Designing a nanobody against a Flavobacterium SbsA Ig-like domain

Target, an SbsA Ig-like domain-containing protein (possibly just one domain of it): MKKITLDPSIAAVVDIENIAHNERVVINFTSDANWVGDFAFKVYNSEKKNSEIVVVNALIVQDNQMTLTLEPAPQNIPDGTKYYEISSVSTKRLLFKGSLKINR

Starting binder, a 119-residue nanobody: QVQLVESGGGLVQAGGTLKLSCAASGSTLPFNQMAWYRQAPGKQRELVASIFPSGSTYYADSVKGRFTISKDNAENTLYLRMNSLKPEDTAVYYCKAILVLNLEVYPYWGQGTQVTVSS

Predicted structure:
Amino acid sequence: MKKITLDPSIAAVVDIENIAHNERVVINFTSDANWVGDFAFKVYNSEKKNSEIVVVNALIVQDNQMTLTLEPAPQNIPDGTKYYEISSVSTKRLLFKGSLKINR
Amino acid sequence: QVQLVESGGGLVQAGGTLKLSCAASGSTLPFNQMAWYRQAPGKQRELVASIFPSGSTYYADSVKGRFTISKDNAENTLYLRMNSLKPEDTAVYYCKAILVLNLEVYPYWGQGTQVTVSS
């Protein structure tokens, strides 16, 4: 479990690497307060945010725990070096970002 | 306009069974996620179960093994079968749907249906 204090002006950088294409990886983000509202997990081909997808079945939010579950194959996340963001749907505030490296 | 209408709530004794329904209308696109939430008096709304187009499901620990979420795509209706009900399951149950359109996420909520489990 990784605990990160959020600065509302900048996103926390969390790189996620060495994920096999057929692997299931679970990452938990625990806050001091409950996560409120809806969140979006988006994946990009490059840091310039081209060719993005939204992976709705990657995030489960309950109380103060946000669980990111990565299953690249059934989620249609391409292999290679990608980038991701987690943001609030209502405010568009960026909470987490980083590289996402998925091995064949 | 997307509309979600819940039904099937009511009063039931502990150990009993209920089946909730959520009829969805107003979208020409399939939803990217549907879910049941509940809110007991004085508590925050909590996730009960989710279902995705793949058929993958999630259940809160408090309901695993007792509740089953399912969706009838032909009728565009979400269900929650609730077995072995306990007084702590007493809450207003809400249907939620997520639509992704033009790379934007749109959440929709129903108005809720009351479930009361008596001891």

Numbering runs sequentially along each chain, with no antibody scheme. The site combines target strands and loops. From the binder's CDR3 loop, Lys96 and Glu104 form salt bridges with target Asp38 and Lys92, while Val100, Val105 and Pro107 pack against the surface. Binder Tyr58 (CDR2) and Leu47 (framework) meet target Ile60, and the framework also hydrogen-bonds to target Asn34 and Gln62.

All structures and outcomes here are computed, and no binding has been measured. Each round alters the best design so far and is compared with it.

Round 1. Binder Pro107 rests against target Asp38. Is binding preserved with Pro107→Asn? Prediction: No, it is greatly reduced. The model finds no reliable pose. Proline's ring restricts the backbone, so its loss may loosen CDR3.

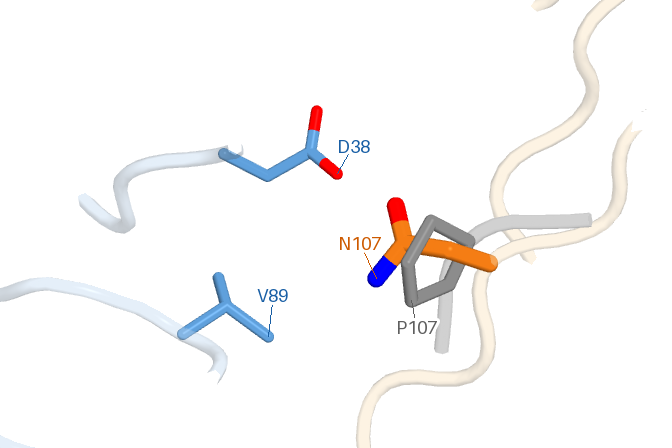
Pro107→Asn overlaid on the earlier pose near target Asp38 and Val89, with the old side chain gray, the new one orange and target residues blue. In every panel, a dashed line is a polar contact in that particular model; some don't hold up in repeat predictions, and the text doesn't count them.

Round 2. Binder Asn32, in CDR1, grazes target Val56, and Glu104 pairs with target Lys92. Is binding up, down or flat after Asn32→Trp/Glu104→Trp? Prediction: Far down, with no dependable placement. Two bulky rings arrive and a complementary charge disappears, but the blame cannot be divided.

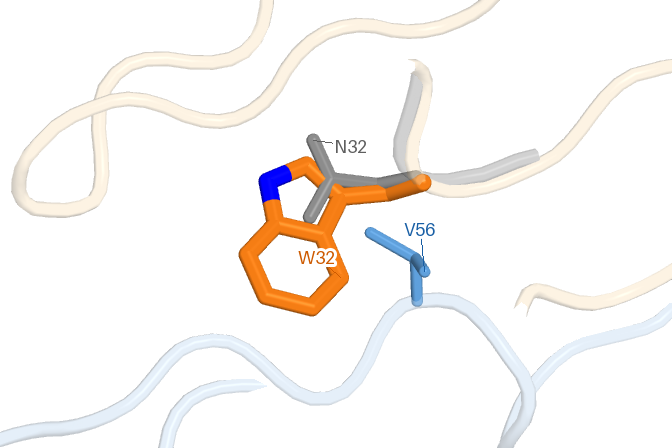
Asn32→Trp overlaid on the earlier pose, beside target Val56.

Round 3. Binder Phe52, in CDR2, brushes target Ile60, while Val105 sits against target Ala40 and Val89. Is Phe52→Tyr/Val105→Leu bad news for binding? Prediction: Yes, binding suffers badly, and the pose is uncertain. Both substitutions are conservative, but either the added hydroxyl or the longer leucine might spoil a close fit.

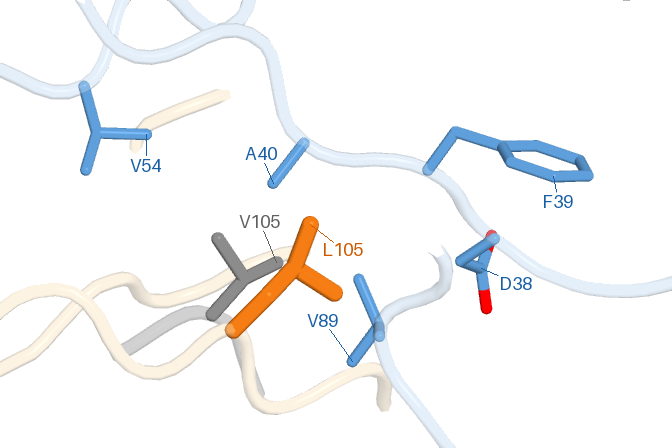
Val105→Leu overlaid on the earlier pose, near target Ala40 and Val89.

Round 4. Binder Phe52 still skims target Ile60, and Glu104 still bridges to target Lys92. Does binding survive Phe52→Leu/Glu104→Trp? Prediction: No, it falls sharply, leaving no trustworthy pose. Sharing Trp104 with round 2 casts suspicion on the lost salt bridge, though that substitution is never tested alone.

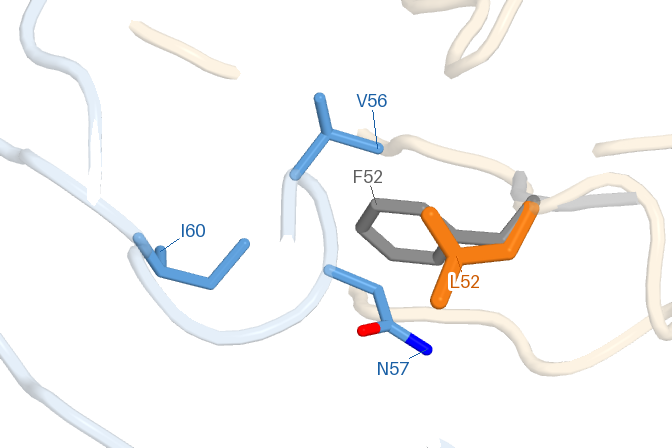
Phe52→Leu overlaid on the earlier pose, near target Val56, Asn57 and Ile60.

Round 5. Binder Pro107 lies against the acidic target Asp38. Which way does binding move after Pro107→Arg? Prediction: Steeply down. Arginine could in principle pair with aspartate, yet no convincing complex emerges. Proline's shape apparently matters more here than an opposite charge.

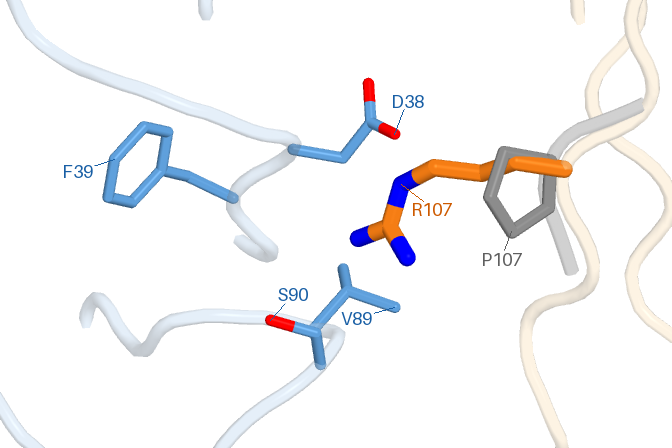
Pro107→Arg overlaid on the earlier pose, near target Asp38 and Val89.

Round 6. Binder Val100 makes a hydrophobic contact with target Val56. Does Val100→Leu hurt binding? Prediction: Yes, severely, and the binder cannot be placed with confidence. Leucine is also nonpolar but is longer and branches farther from the backbone, which may not suit this spot.

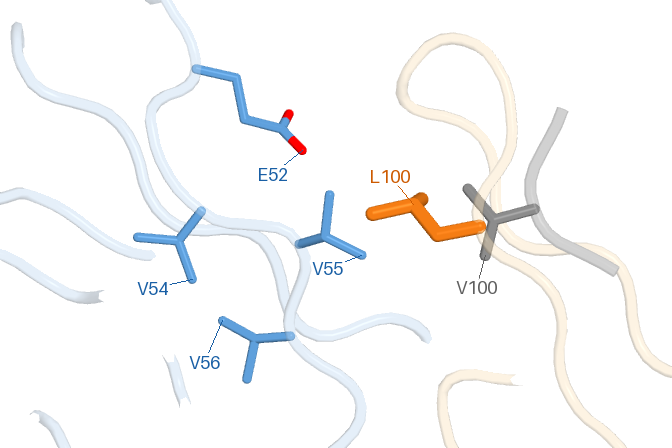
Val100→Leu beside target Val54, Val55 and Val56.

Round 7. Binder Leu103, in CDR3, only just reaches target Lys42. Is binding preserved with Leu103→Arg? Prediction: No, it is reduced. The pose is unreliable, but a long, positive side chain near a lysine is a plausible liability.

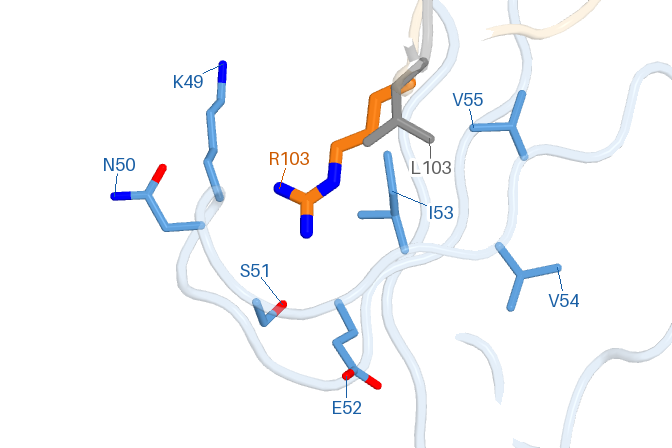
Leu103→Arg near the target stretch from Lys49 to Val55.

Round 8. Binder Asn32 has only a glancing contact with target Val56. Is binding up, down or flat after Asn32→Tyr? Prediction: Down, without a well-defined pose. A rigid aromatic ring may be hard to accommodate here, which would also fit round 2.

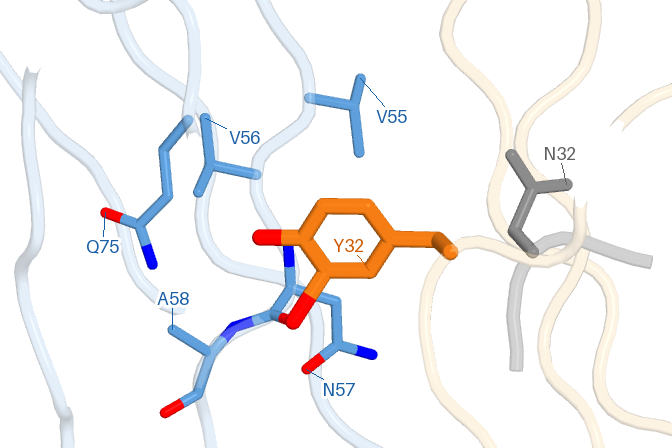
Asn32→Tyr near target Val56, Asn57 and Ala58.

Round 9. Binder Tyr58 leans on target Ile60, and Leu103 grazes target Lys42. Is Tyr58→Phe/Leu103→Asn bad news for binding? Prediction: No, binding rises greatly, and both substitutions carry forward. Phe58 keeps the Ile60 contact. Asn103 forms a backbone hydrogen bond with target Lys42 and packs against target Ile53 and Val56. A compact polar residue may let CDR3 settle closer, although neither substitution is isolated.

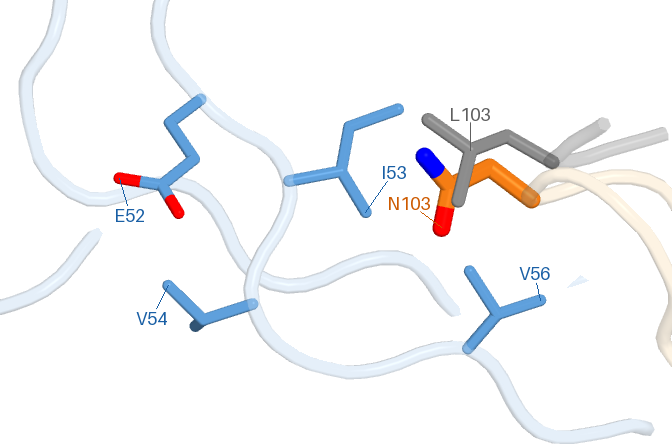
Leu103→Asn beside target Ile53, Val54 and Val56.

Round 10. Binder Ile98, in CDR3, packs against target Ala58. Does binding hold up with Ile98→Asp? Prediction: No, it drops greatly. Asp98 hydrogen-bonds to target Asn57, but binder Asn32 loses its own bond to that residue, and binder Val100 and Asn103 leave target Val56. Despite gains elsewhere, including binder Gln33 bonding to the target Leu59 backbone, a charge here seems to unsettle the hydrophobic packing.

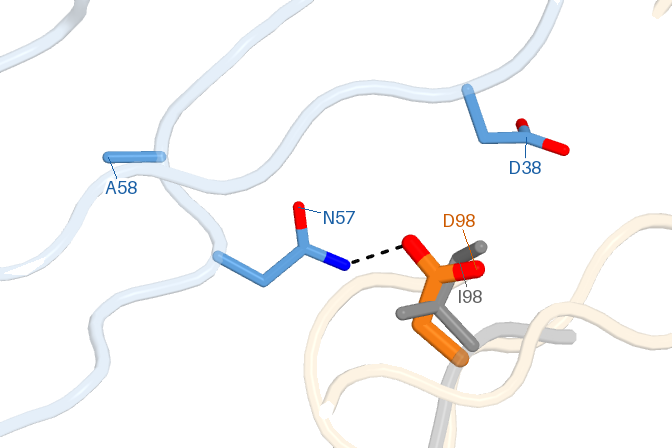
Ile98→Asp near target Asp38, Asn57 and Ala58.

Round 11. Binder Asn32 now hydrogen-bonds to target Asn57 and the backbone of target Ala58. Where does binding go after Asn32→Arg? Prediction: It stays essentially flat, and Asn32 is retained. Arg32 bonds to and packs against Asn57, and trades the Ala58 backbone for that of target Val56. A flexible hydrogen-bond donor appears to do much the same job.

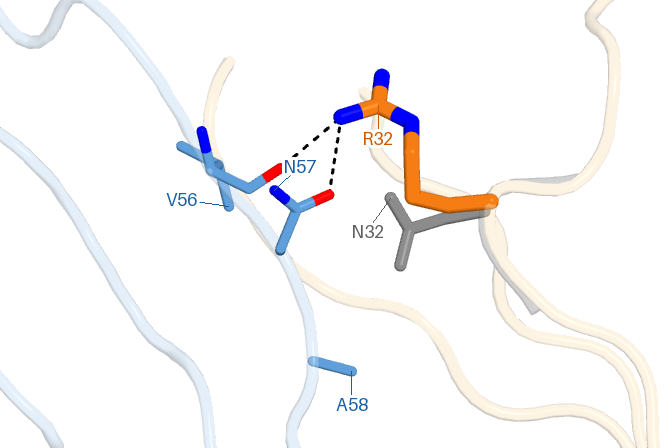
Asn32→Arg beside target Val56, Asn57 and Ala58.

Round 12. Binder Ile98 sits against target Ala58. Does Ile98→Leu harm binding? Prediction: Yes, binding suffers. Leu98 makes only faint contact with target Asp38 and Ala58. Since the two side chains are isomers, branching probably matters as well as hydrophobicity.

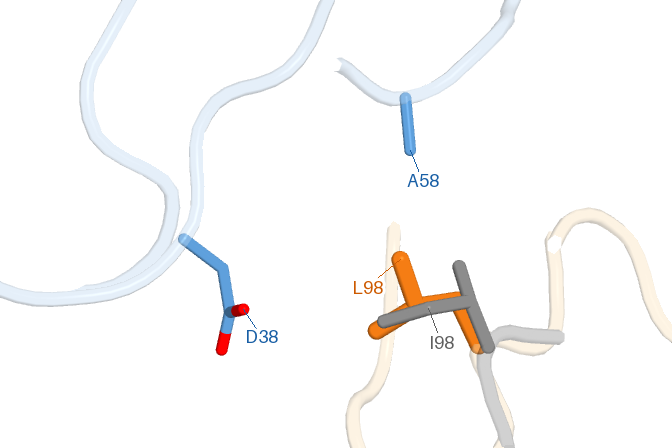
Ile98→Leu near target Asp38 and Ala58.

Round 13. Binder Glu104 now bridges to target Lys42 and Lys92, and Pro107 rests on target Asp38. Is binding preserved with Glu104→Phe/Pro107→Tyr? Prediction: No, it is much reduced, and no credible pose remains. Losing either the charge or the rigid ring could be responsible.

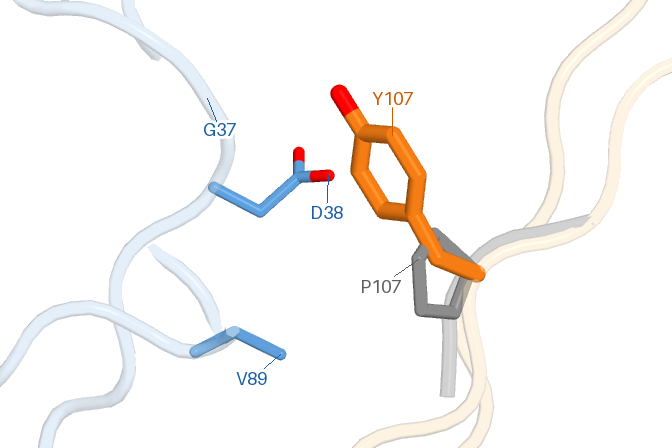
Pro107→Tyr overlaid on the earlier pose, near target Gly37, Asp38 and Val89.

Round 14. Binder Ser54, in CDR2, hydrogen-bonds to target Glu71. Is binding up, down or flat after Ser54→Tyr? Prediction: Up, and Tyr54 carries forward. It bonds to target Glu71 and Gln75 and packs against both, as well as target Pro74, while binder Leu47 gains packing on target Ile60. Tyrosine likely helps by keeping a hydroxyl while adding a ring that reaches the helix holding Pro74 and Gln75.

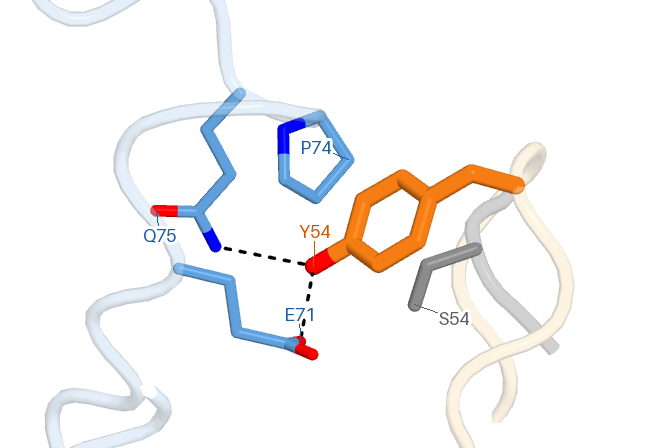
Ser54→Tyr beside target Glu71, Pro74 and Gln75.

Round 15. Binder Lys96 forms a salt bridge with target Asp38. Is Lys96→Pro bad news for binding? Prediction: Yes, very bad, with the pose left in doubt. Proline removes the positive charge and may also distort the backbone at the base of CDR3.

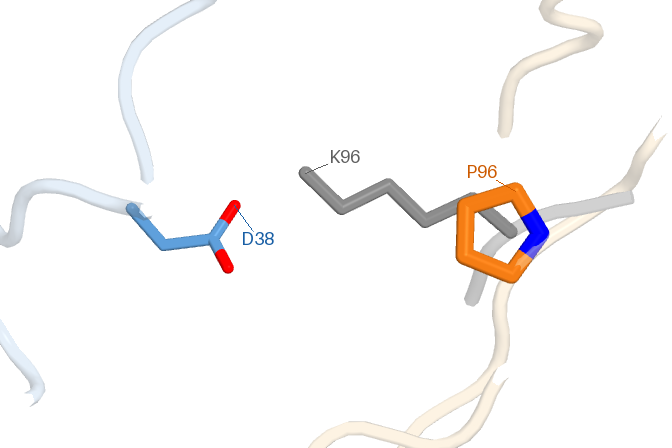
Lys96→Pro overlaid on the earlier pose, beside target Asp38.

Round 16. Binder Phe58 packs against target Ile60. Is binding preserved with Phe58→Asp? Prediction: Preserved and improved, so Asp58 carries forward. It forms a salt bridge with target Arg24, and binder framework Tyr37 gains a hydrogen bond to the target Val61 backbone. These polar contacts seem to outweigh the ring's packing, perhaps because binder Leu47 still covers Ile60.

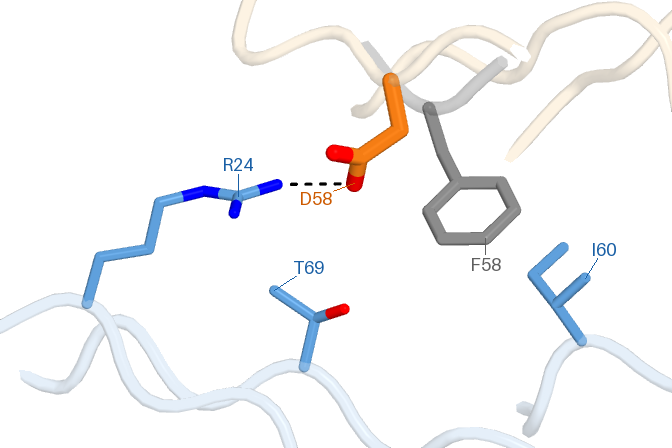
Phe58→Asp near target Arg24, Ile60 and Thr69.

Round 17. Binder Ser56, in CDR2, hydrogen-bonds to target Glu71. Which way does binding move after Ser56→Asp? Prediction: Far down, with no reliable pose. Replacing a hydroxyl with a carboxylate probably turns a hydrogen bond into repulsion between like charges.

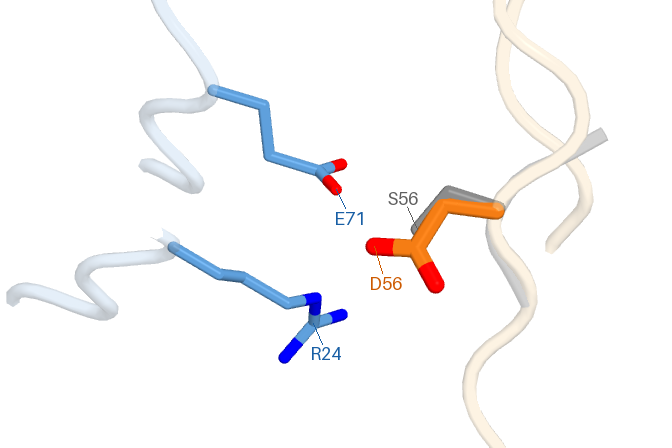
Ser56→Asp overlaid on the earlier pose, near target Arg24 and Glu71.

Round 18. Binder Lys96 remains paired with target Asp38. Does Lys96→Tyr hurt binding? Prediction: Yes, greatly, and the placement is uncertain. Tyrosine lacks proline's backbone restriction, so the lost salt bridge is the simplest explanation for both results at this position.

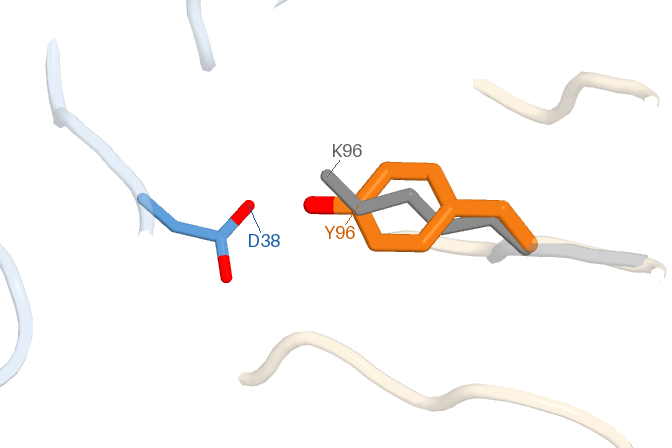
Lys96→Tyr overlaid on the earlier pose, beside target Asp38.

The best design overall comes from round 16 and differs from the start by Ser54→Tyr/Tyr58→Asp/Leu103→Asn. It is predicted to bind far better, and its modelled interface is confident.

Final binder: QVQLVESGGGLVQAGGTLKLSCAASGSTLPFNQMAWYRQAPGKQRELVASIFPYGSTDYADSVKGRFTISKDNAENTLYLRMNSLKPEDTAVYYCKAILVLNNEVYPYWGQGTQVTVSS

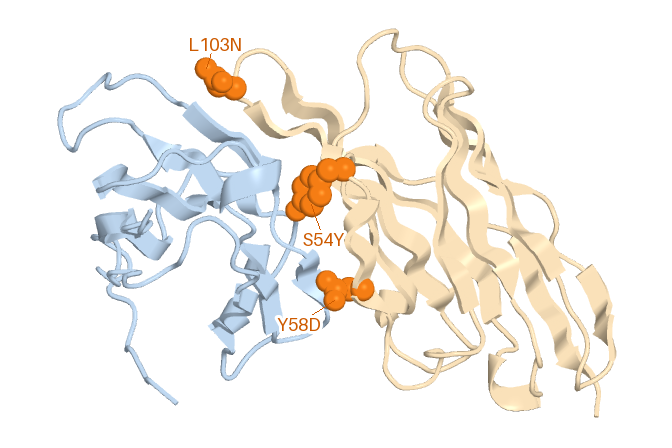
The whole final complex, with the target pale blue, the binder pale orange and side chains that differ from the start shown as orange spheres.

Against this target, the predictions favor a CDR3 with matched charges and closely fitted nonpolar side chains. Binder Lys96 complements target Asp38, and Glu104 complements target Lys42 and Lys92. Binder Ile98 and Val100 fit target Ala58 and Val56, Pro107 likely stiffens the loop, and Val105 packs on target Ala40 and Val89. Compact, neutral Asn103 suits the surface by target Lys42 and Ile53. The evidence for Glu104, Val105 and Asn103 comes from paired substitutions and is less certain.

In CDR2, the predictions favor tyrosine at 54 for target Glu71, Pro74 and Gln75, serine at 56 for target Glu71, and an acid at 58 for target Arg24. In CDR1, asparagine or arginine at 32 can bond to target Asn57. They argue against aromatic rings at binder position 32, acids at 56 or 98, arginine at 103, replacing Lys96 or Pro107, and treating leucine as a safe stand-in for Ile98 or Val100.